Shaping a minibinder against a DUF7426 family protein

The starting design is an 84-residue helical minibinder, set against a DUF7426 family protein from Brachybacterium massiliense, or possibly one domain of it.

Target: MKDLSAFAADTLDINLGRGRKVSIDPPSAADGAKLAALVTLGAAVATNDVNDGVNAIAQNLLKDLDTEGLHRLAVGDAYDTMLEQGWPGKDVETVCTYATYYWTFGEDTADQILESREKGPRGKLRRRGRN

Starting binder: MSEEEYFRFVERLFDRLSEDDQRIVREAFLDYLEGNLTFEEAIEDVRERMNEESAERANQILFLLYFALFSPEGERAVYEFARR

A model of the two together, with the target as the first chain:
Amino acid sequence: MKDLSAFAADTLDINLGRGRKVSIDPPSAADGAKLAALVTLGAAVATNDVNDGVNAIAQNLLKDLDTEGLHRLAVGDAYDTMLEQGWPGKDVETVCTYATYYWTFGEDTADQILESREKGPRGKLRRRGRN
Amino acid sequence: MSEEEYFRFVERLFDRLSEDDQRIVREAFLDYLEGNLTFEEAIEDVRERMNEESAERANQILFLLYFALFSPEGERAVYEFARR
């Protein structure tokens, strides 16, 4: 039996403090592809690069999508863990948003985007630690 | 690229809503952007305030705006769209 464990995809481990920690498995190939497609659709919409073909794909991707589905694409079963532990909705959203960036663009981009959101006017008023 | 060239697809979907429903969607998404609501709360707010057909259309619009925020180019344009 060949051992490839050193090359296996790692979990995303997040610590928000105050005992709120979660470990997120990499998405399945199918879920990862859907997440990437949704992010790509958003980029196409943001740059007004939507044609009839992209419109049809958009309708199919968005069909039956709800916020539970969105969260489960990003964080899988960790969603249930956060709900069972009673996490504030804002913290669930922070984790799901970060995970979406992480799985789609990688750690460096995800960290940069999260930091840029915190440096806006509202972000400065809500910094972690001393304000 | 000009701000008008962004979001034409979203604007076409948005224009199919009544003026009252357009206001509901903008207010809810702006509340999300400003940190007053989570995205899930914004979706539920909109669904509670319009009929099922309009809510389905608004849902598509809200998800498109949400995913547009993941674009480096999209954040400012989405915020300005929501403030209209």

The binder's fourth helix lays Phe63, Leu64, Tyr66 and Phe67 against a hydrophobic target surface that includes Leu38, Leu41, Leu62 and Leu70. Phe39, in the third helix, sits alongside, while the N-terminal segment runs past target Val45 to Asn55.

Every structure and binding outcome here is computed, not measured. Each trial mutates the incumbent, the best design so far, and residues are the binder's unless marked as the target's.

Trial 1. Problem: Phe7 touches target Val45 and Ala46, and Phe63 covers target Leu65, Asp66, Thr67 and Leu70. If we make F7Y+F63V, do we lose affinity? Solution: Yes, predicted affinity falls sharply, and the binder cannot be placed reliably. Valine may be too small, or the added hydroxyl unwelcome; the pair cannot be separated.

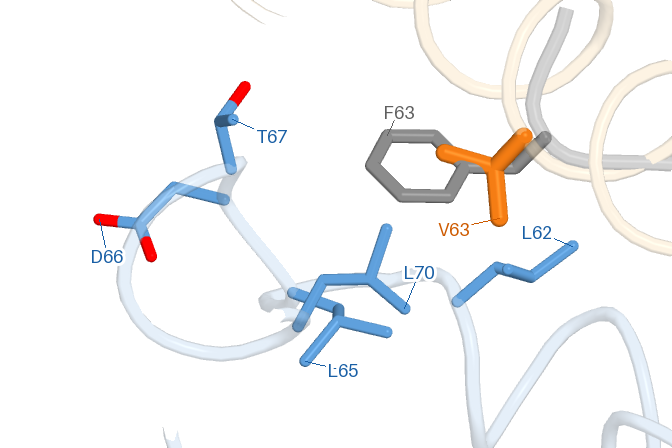
F63V beside target Leu62, Leu65, Asp66, Thr67 and Leu70, with the old side chain gray, the new one orange and the target blue. The close-ups each come from a single predicted structure, whose polar contacts are dashed; the description keeps to bonds found in a majority of the models.

Trial 2. Problem: Tyr66 rests on target Leu70 and hydrogen-bonds to target Thr97. Would you expect Y66H to destabilise the complex? Solution: Yes, it is likely destabilised severely, with no dependable binding position. Histidine's smaller, more polar ring probably covers the leucine poorly.

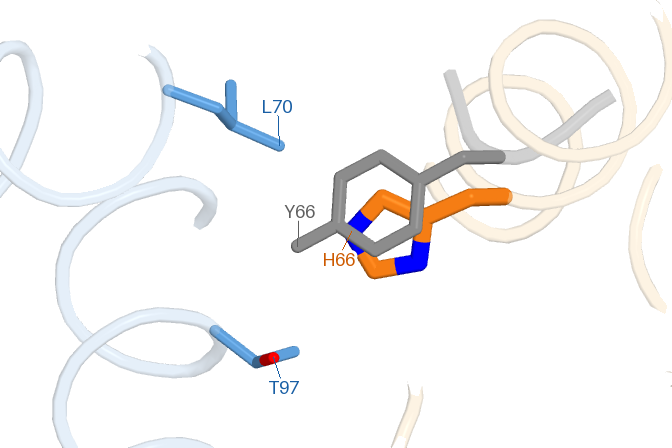
Y66H with target Leu70 and Thr97.

Trial 3. Problem: Phe7 meets target Val45 and Ala46, Phe9 meets target Val50 and Asn55, and Ile43 meets target Thr67. Say whether F7L+F9Y+I43V hurts or helps binding. Solution: It is predicted to help, and becomes the incumbent. Leu7 keeps target Val45 and makes a backbone hydrogen bond to target Asn48. Tyr9 retains its packing and adds a hydrogen bond to target Asn55, while Val43 holds the old contact. The new bonds plausibly contribute, but no mutation is isolated.

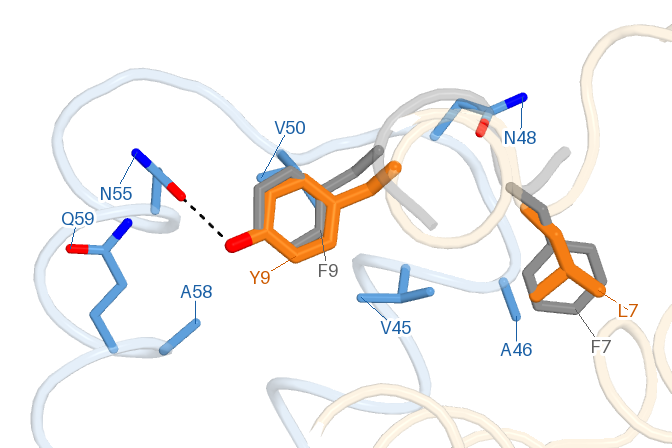
F9Y and F7L near target Val45, Ala46, Asn48, Val50 and Asn55.

Trial 4. Problem: Phe39 lies against target Thr67 and Leu70, its backbone bonded to target Glu93; Tyr66 also touches that leucine. If we make F39L+Y66F, do we lose affinity? Solution: Yes, predicted affinity falls. Phe66 stays on target Leu70, but Leu39 loses it, and Val43 leaves target Thr67. Thinner packing here may be responsible.

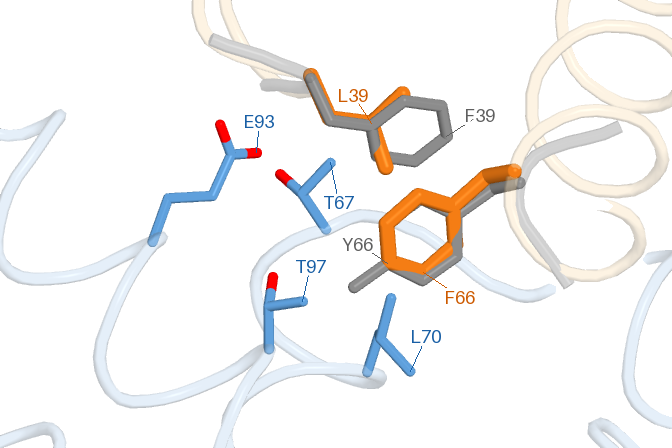
F39L and Y66F with target Thr67, Leu70, Glu93 and Thr97.

Trial 5. Problem: Would you expect F39L alone, replacing the ring on target Thr67 and Leu70, to destabilise the complex? Solution: Yes, it is likely destabilised greatly. Leu39 keeps only the backbone bond to target Glu93, and several N-terminal contacts disappear. Its short, branched shape probably fits badly. The contacts do not clearly explain the milder loss alongside Y66F.

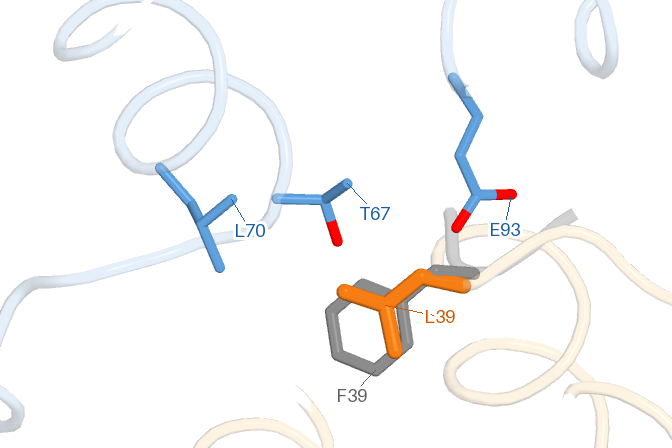
F39L with target Thr67, Leu70 and Glu93.

Trial 6. Problem: Glu11 and Glu34 have no lasting target contact, while Phe39 covers target Thr67 and Leu70. Say whether E11R+E34D+F39L hurts or helps binding. Solution: It is predicted to hurt badly. Arg11 finds no steady partner, Asp34 only brushes target Arg126, and Leu39 again misses target Leu70. F39L could account for the loss, given its effect alone.

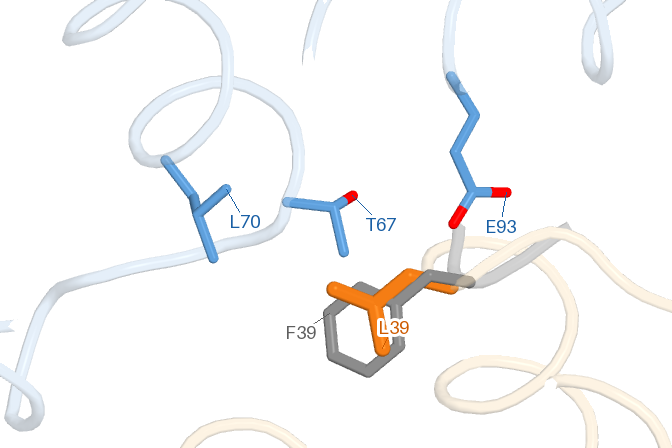
F39L beside target Thr67, Leu70 and Glu93.

Trial 7. Problem: Gly74 grazes target Ala46, and Tyr79 leans on target Pro121 and Arg122. If we make G74Q+Y79M, do we lose affinity? Solution: Yes, predicted affinity falls. Yet Gln74 now touches target Ala46 and Thr47, and Met79 adds target Leu125. The extra contacts leave the decline unexplained.

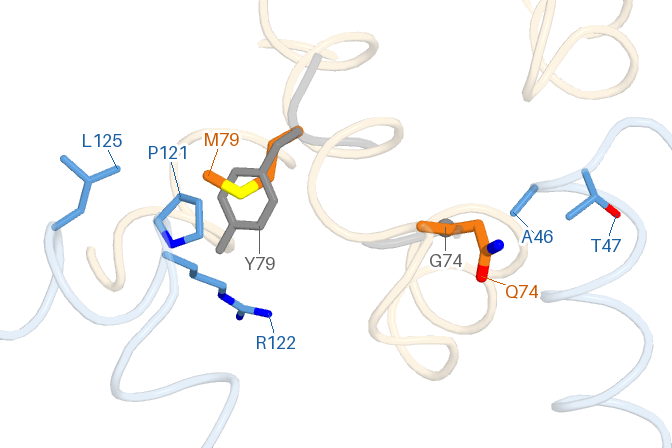
Y79M and G74Q with target Ala46, Thr47, Pro121, Arg122 and Leu125.

Trial 8. Problem: In this incumbent, Tyr66 sits on target Leu70. Would you expect Y66H to destabilise the complex now? Solution: Yes, it is likely destabilised severely, again without a reliable placement. Since the tyrosine shows no hydrogen bond here, its larger, less polar ring may be what matters.

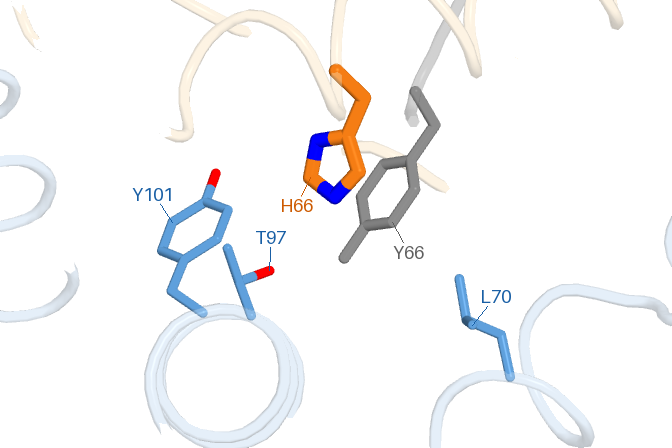
Y66H with target Leu70, Thr97 and Tyr101.

Trial 9. Problem: Phe39 nestles against target Thr67 and Leu70. Say whether F39Y hurts or helps binding. Solution: It is predicted to hurt badly, and no trustworthy arrangement emerges. Only a hydroxyl is added, suggesting that the site lacks room or a polar partner for it.

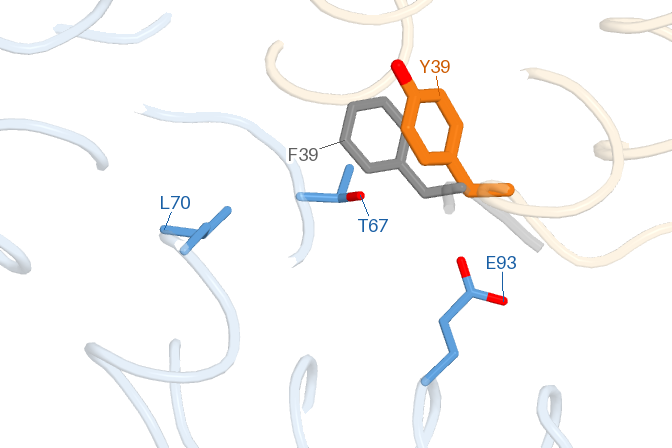
F39Y with target Thr67, Leu70 and Glu93.

Trial 10. Problem: Tyr6 now only skims target Ala46 and Asn48, and Glu34 has no steady partner. If we make Y6D+E34D, do we lose affinity? Solution: No, we gain predicted affinity, and both mutations enter the incumbent. Asp6 forms a backbone hydrogen bond to target Asn48, while Asp34 lightly touches target Arg122. A better-seated loop or attraction to arginine could contribute.

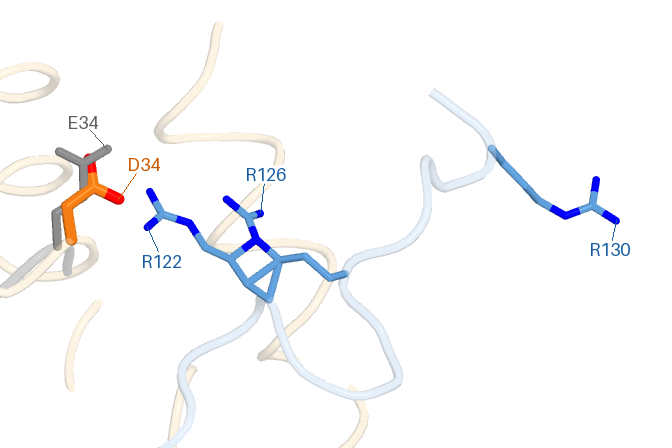
E34D near target Arg122, Arg126 and Arg130.

Trial 11. Problem: Arg8 packs against and hydrogen-bonds to target Asn48, Phe39 covers target Thr67 and Leu70, and Glu40 touches that threonine. Would you expect R8W+F39M+E40Q to destabilise the complex? Solution: No, stability likely stays about the same, so the incumbent stands. Trp8 preserves the packing and its own backbone bond, and Gln40 keeps its contact. Met39 gives up both old packing partners for target Glu93. Flexible methionine may adapt where leucine and tyrosine cannot, or the other mutations may compensate.

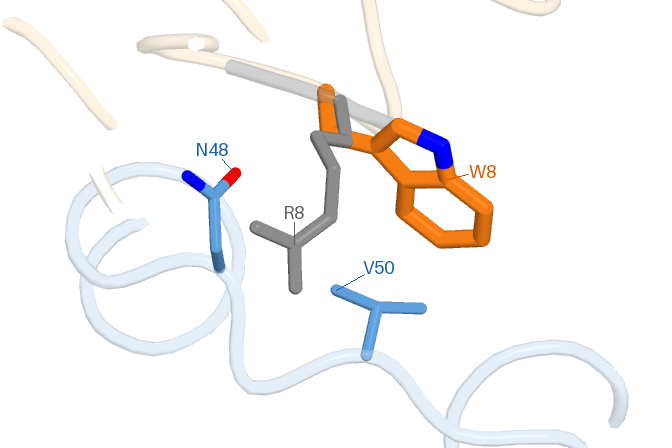
R8W with target Asn48 and Val50.

Trial 12. Problem: Ala77, in the fifth helix, makes no stable target contact. Say whether A77K hurts or helps binding. Solution: It is predicted to help, and joins the incumbent. Lys77 hydrogen-bonds to the backbone of target Ala46, while Tyr32 and Leu33 gain backbone bonds to target Arg117. Lysine's long chain probably carries a donor across a gap that alanine cannot span.

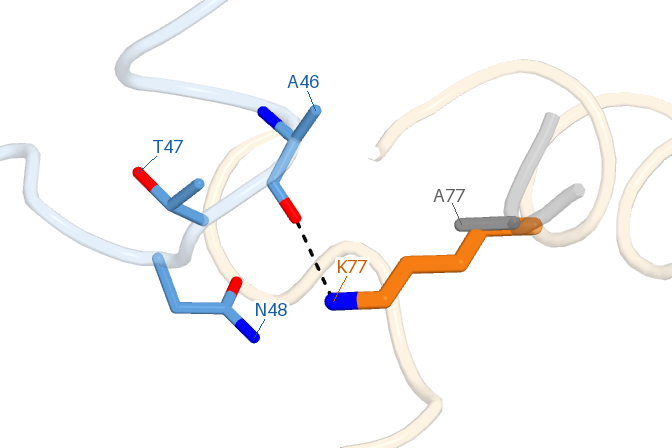
A77K with target Ala46, Thr47 and Asn48.

Trial 13. Problem: Glu52 has no steady target contact, while Phe63 spans target Leu65, Asp66, Thr67 and Leu70. If we make E52P+F63I, do we lose affinity? Solution: No, predicted affinity is roughly kept, and the incumbent stays. Pro52 remains unengaged. Ile63 settles on target Leu62 and Leu65, perhaps trading one hydrophobic fit for another.

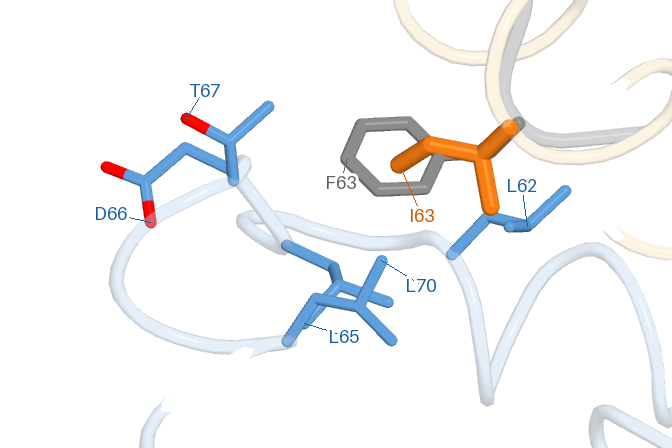
F63I with target Leu62, Leu65, Asp66, Thr67 and Leu70.

Trial 14. Problem: Asn59 hydrogen-bonds to the backbone of target Leu65, and Ser71 touches target Ala43. Would you expect N59K+S71A to destabilise the complex? Solution: No, stability likely changes little, and neither mutation is kept. Lys59 bonds to the backbone at target Leu62 and Leu65, and Ala71 retains its contact. A donor and a small side chain seem to preserve the old roles.

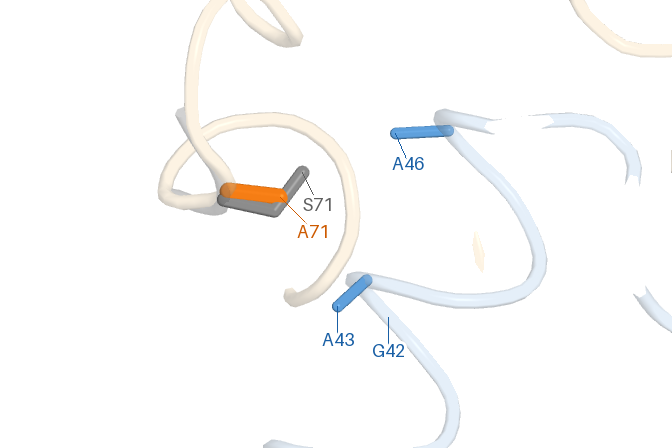
S71A with target Gly42, Ala43 and Ala46.

Trial 15. Problem: Asn59 and Lys77 bond to the target backbone at Leu65 and Ala46 respectively, and Phe63 covers target Leu65, Asp66, Thr67 and Leu70. Say whether N59D+F63Y+K77R hurts or helps binding. Solution: It is predicted to hurt, and the binder shifts. Arg77 keeps its bond and Tyr63 adds one to the backbone of target Thr67, but Asp59 loses contact. Aspartate cannot donate to a carbonyl, making it a suspect, though it is never tested alone.

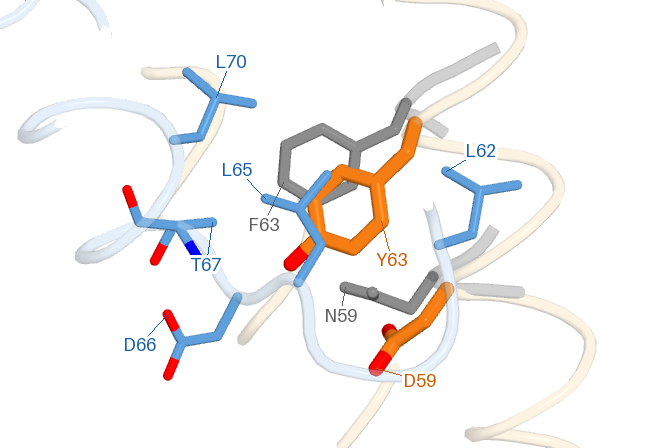
F63Y and N59D with target Leu62, Leu65, Asp66, Thr67 and Leu70.

Trial 16. Problem: Neither Glu44 nor Arg47 steadily touches the target. If we make E44R+R47K, do we lose affinity? Solution: No, predicted affinity holds about level, leaving the incumbent in place. Arg44 stays unengaged and Lys47 just grazes target Asp66, so both probably lie too far out to matter much.

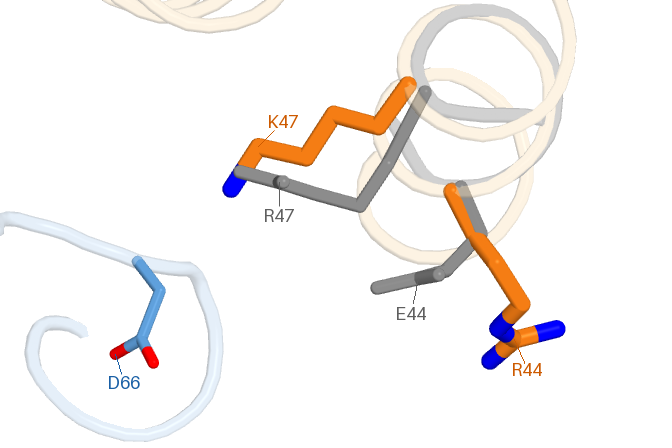
R47K and E44R with target Asp66.

Trial 17. Problem: Phe63 lies across target Leu65, Asp66, Thr67 and Leu70. Would you expect F63I alone to destabilise the complex? Solution: No, stability likely stays about the same, and Phe63 is retained. Ile63 again meets target Leu62 and Leu65, suggesting that this patch does not require a ring.

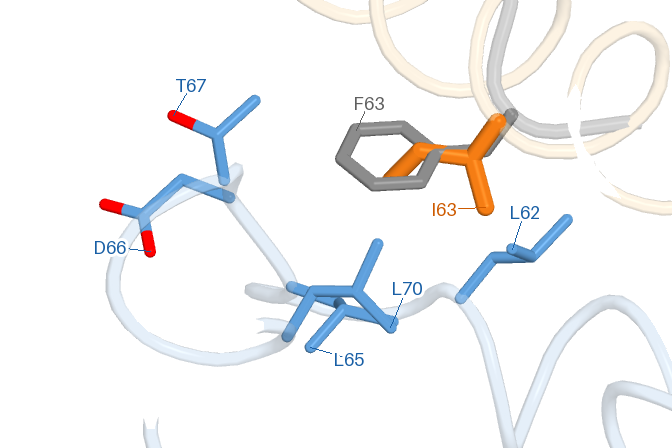
F63I beside target Leu62, Leu65, Asp66, Thr67 and Leu70.

The best design comes from trial 12 and carries Y6D+F7L+F9Y+E34D+I43V+A77K. Its interface is modelled with confidence, and it is predicted to bind far better than the start.

Final binder: MSEEEDLRYVERLFDRLSEDDQRIVREAFLDYLDGNLTFEEAVEDVRERMNEESAERANQILFLLYFALFSPEGERKVYEFARR

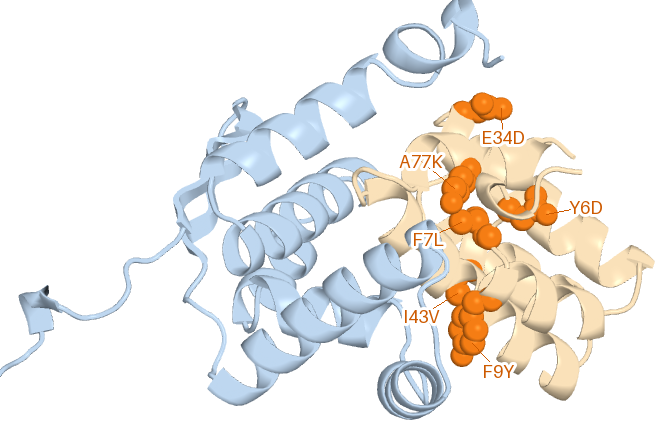
The final complex, with the target pale blue, the binder pale orange and side chains that differ from the start as orange spheres.

What does this target want? The predictions favor a hydrophobic centre, with Phe39 by target Thr67, Tyr66 on target Leu70, and phenylalanine or isoleucine at 63. Leu64, Phe67 and Phe70 extend this surface, though none is tested.

Around it, they favor well-placed hydrogen bonds: Lys77 and a donor at 59 reaching the target backbone, and Tyr9 reaching target Asn55. The binder backbone at positions 6 to 8 hugs target Asn48. Of the retained mutations, only A77K shows its benefit alone.

They argue against histidine at 66 and leucine or tyrosine at 39 and, as combinations, against F7Y+F63V, G74Q+Y79M and N59D+F63Y+K77R. Extra contacts alone do not ensure stronger predicted binding.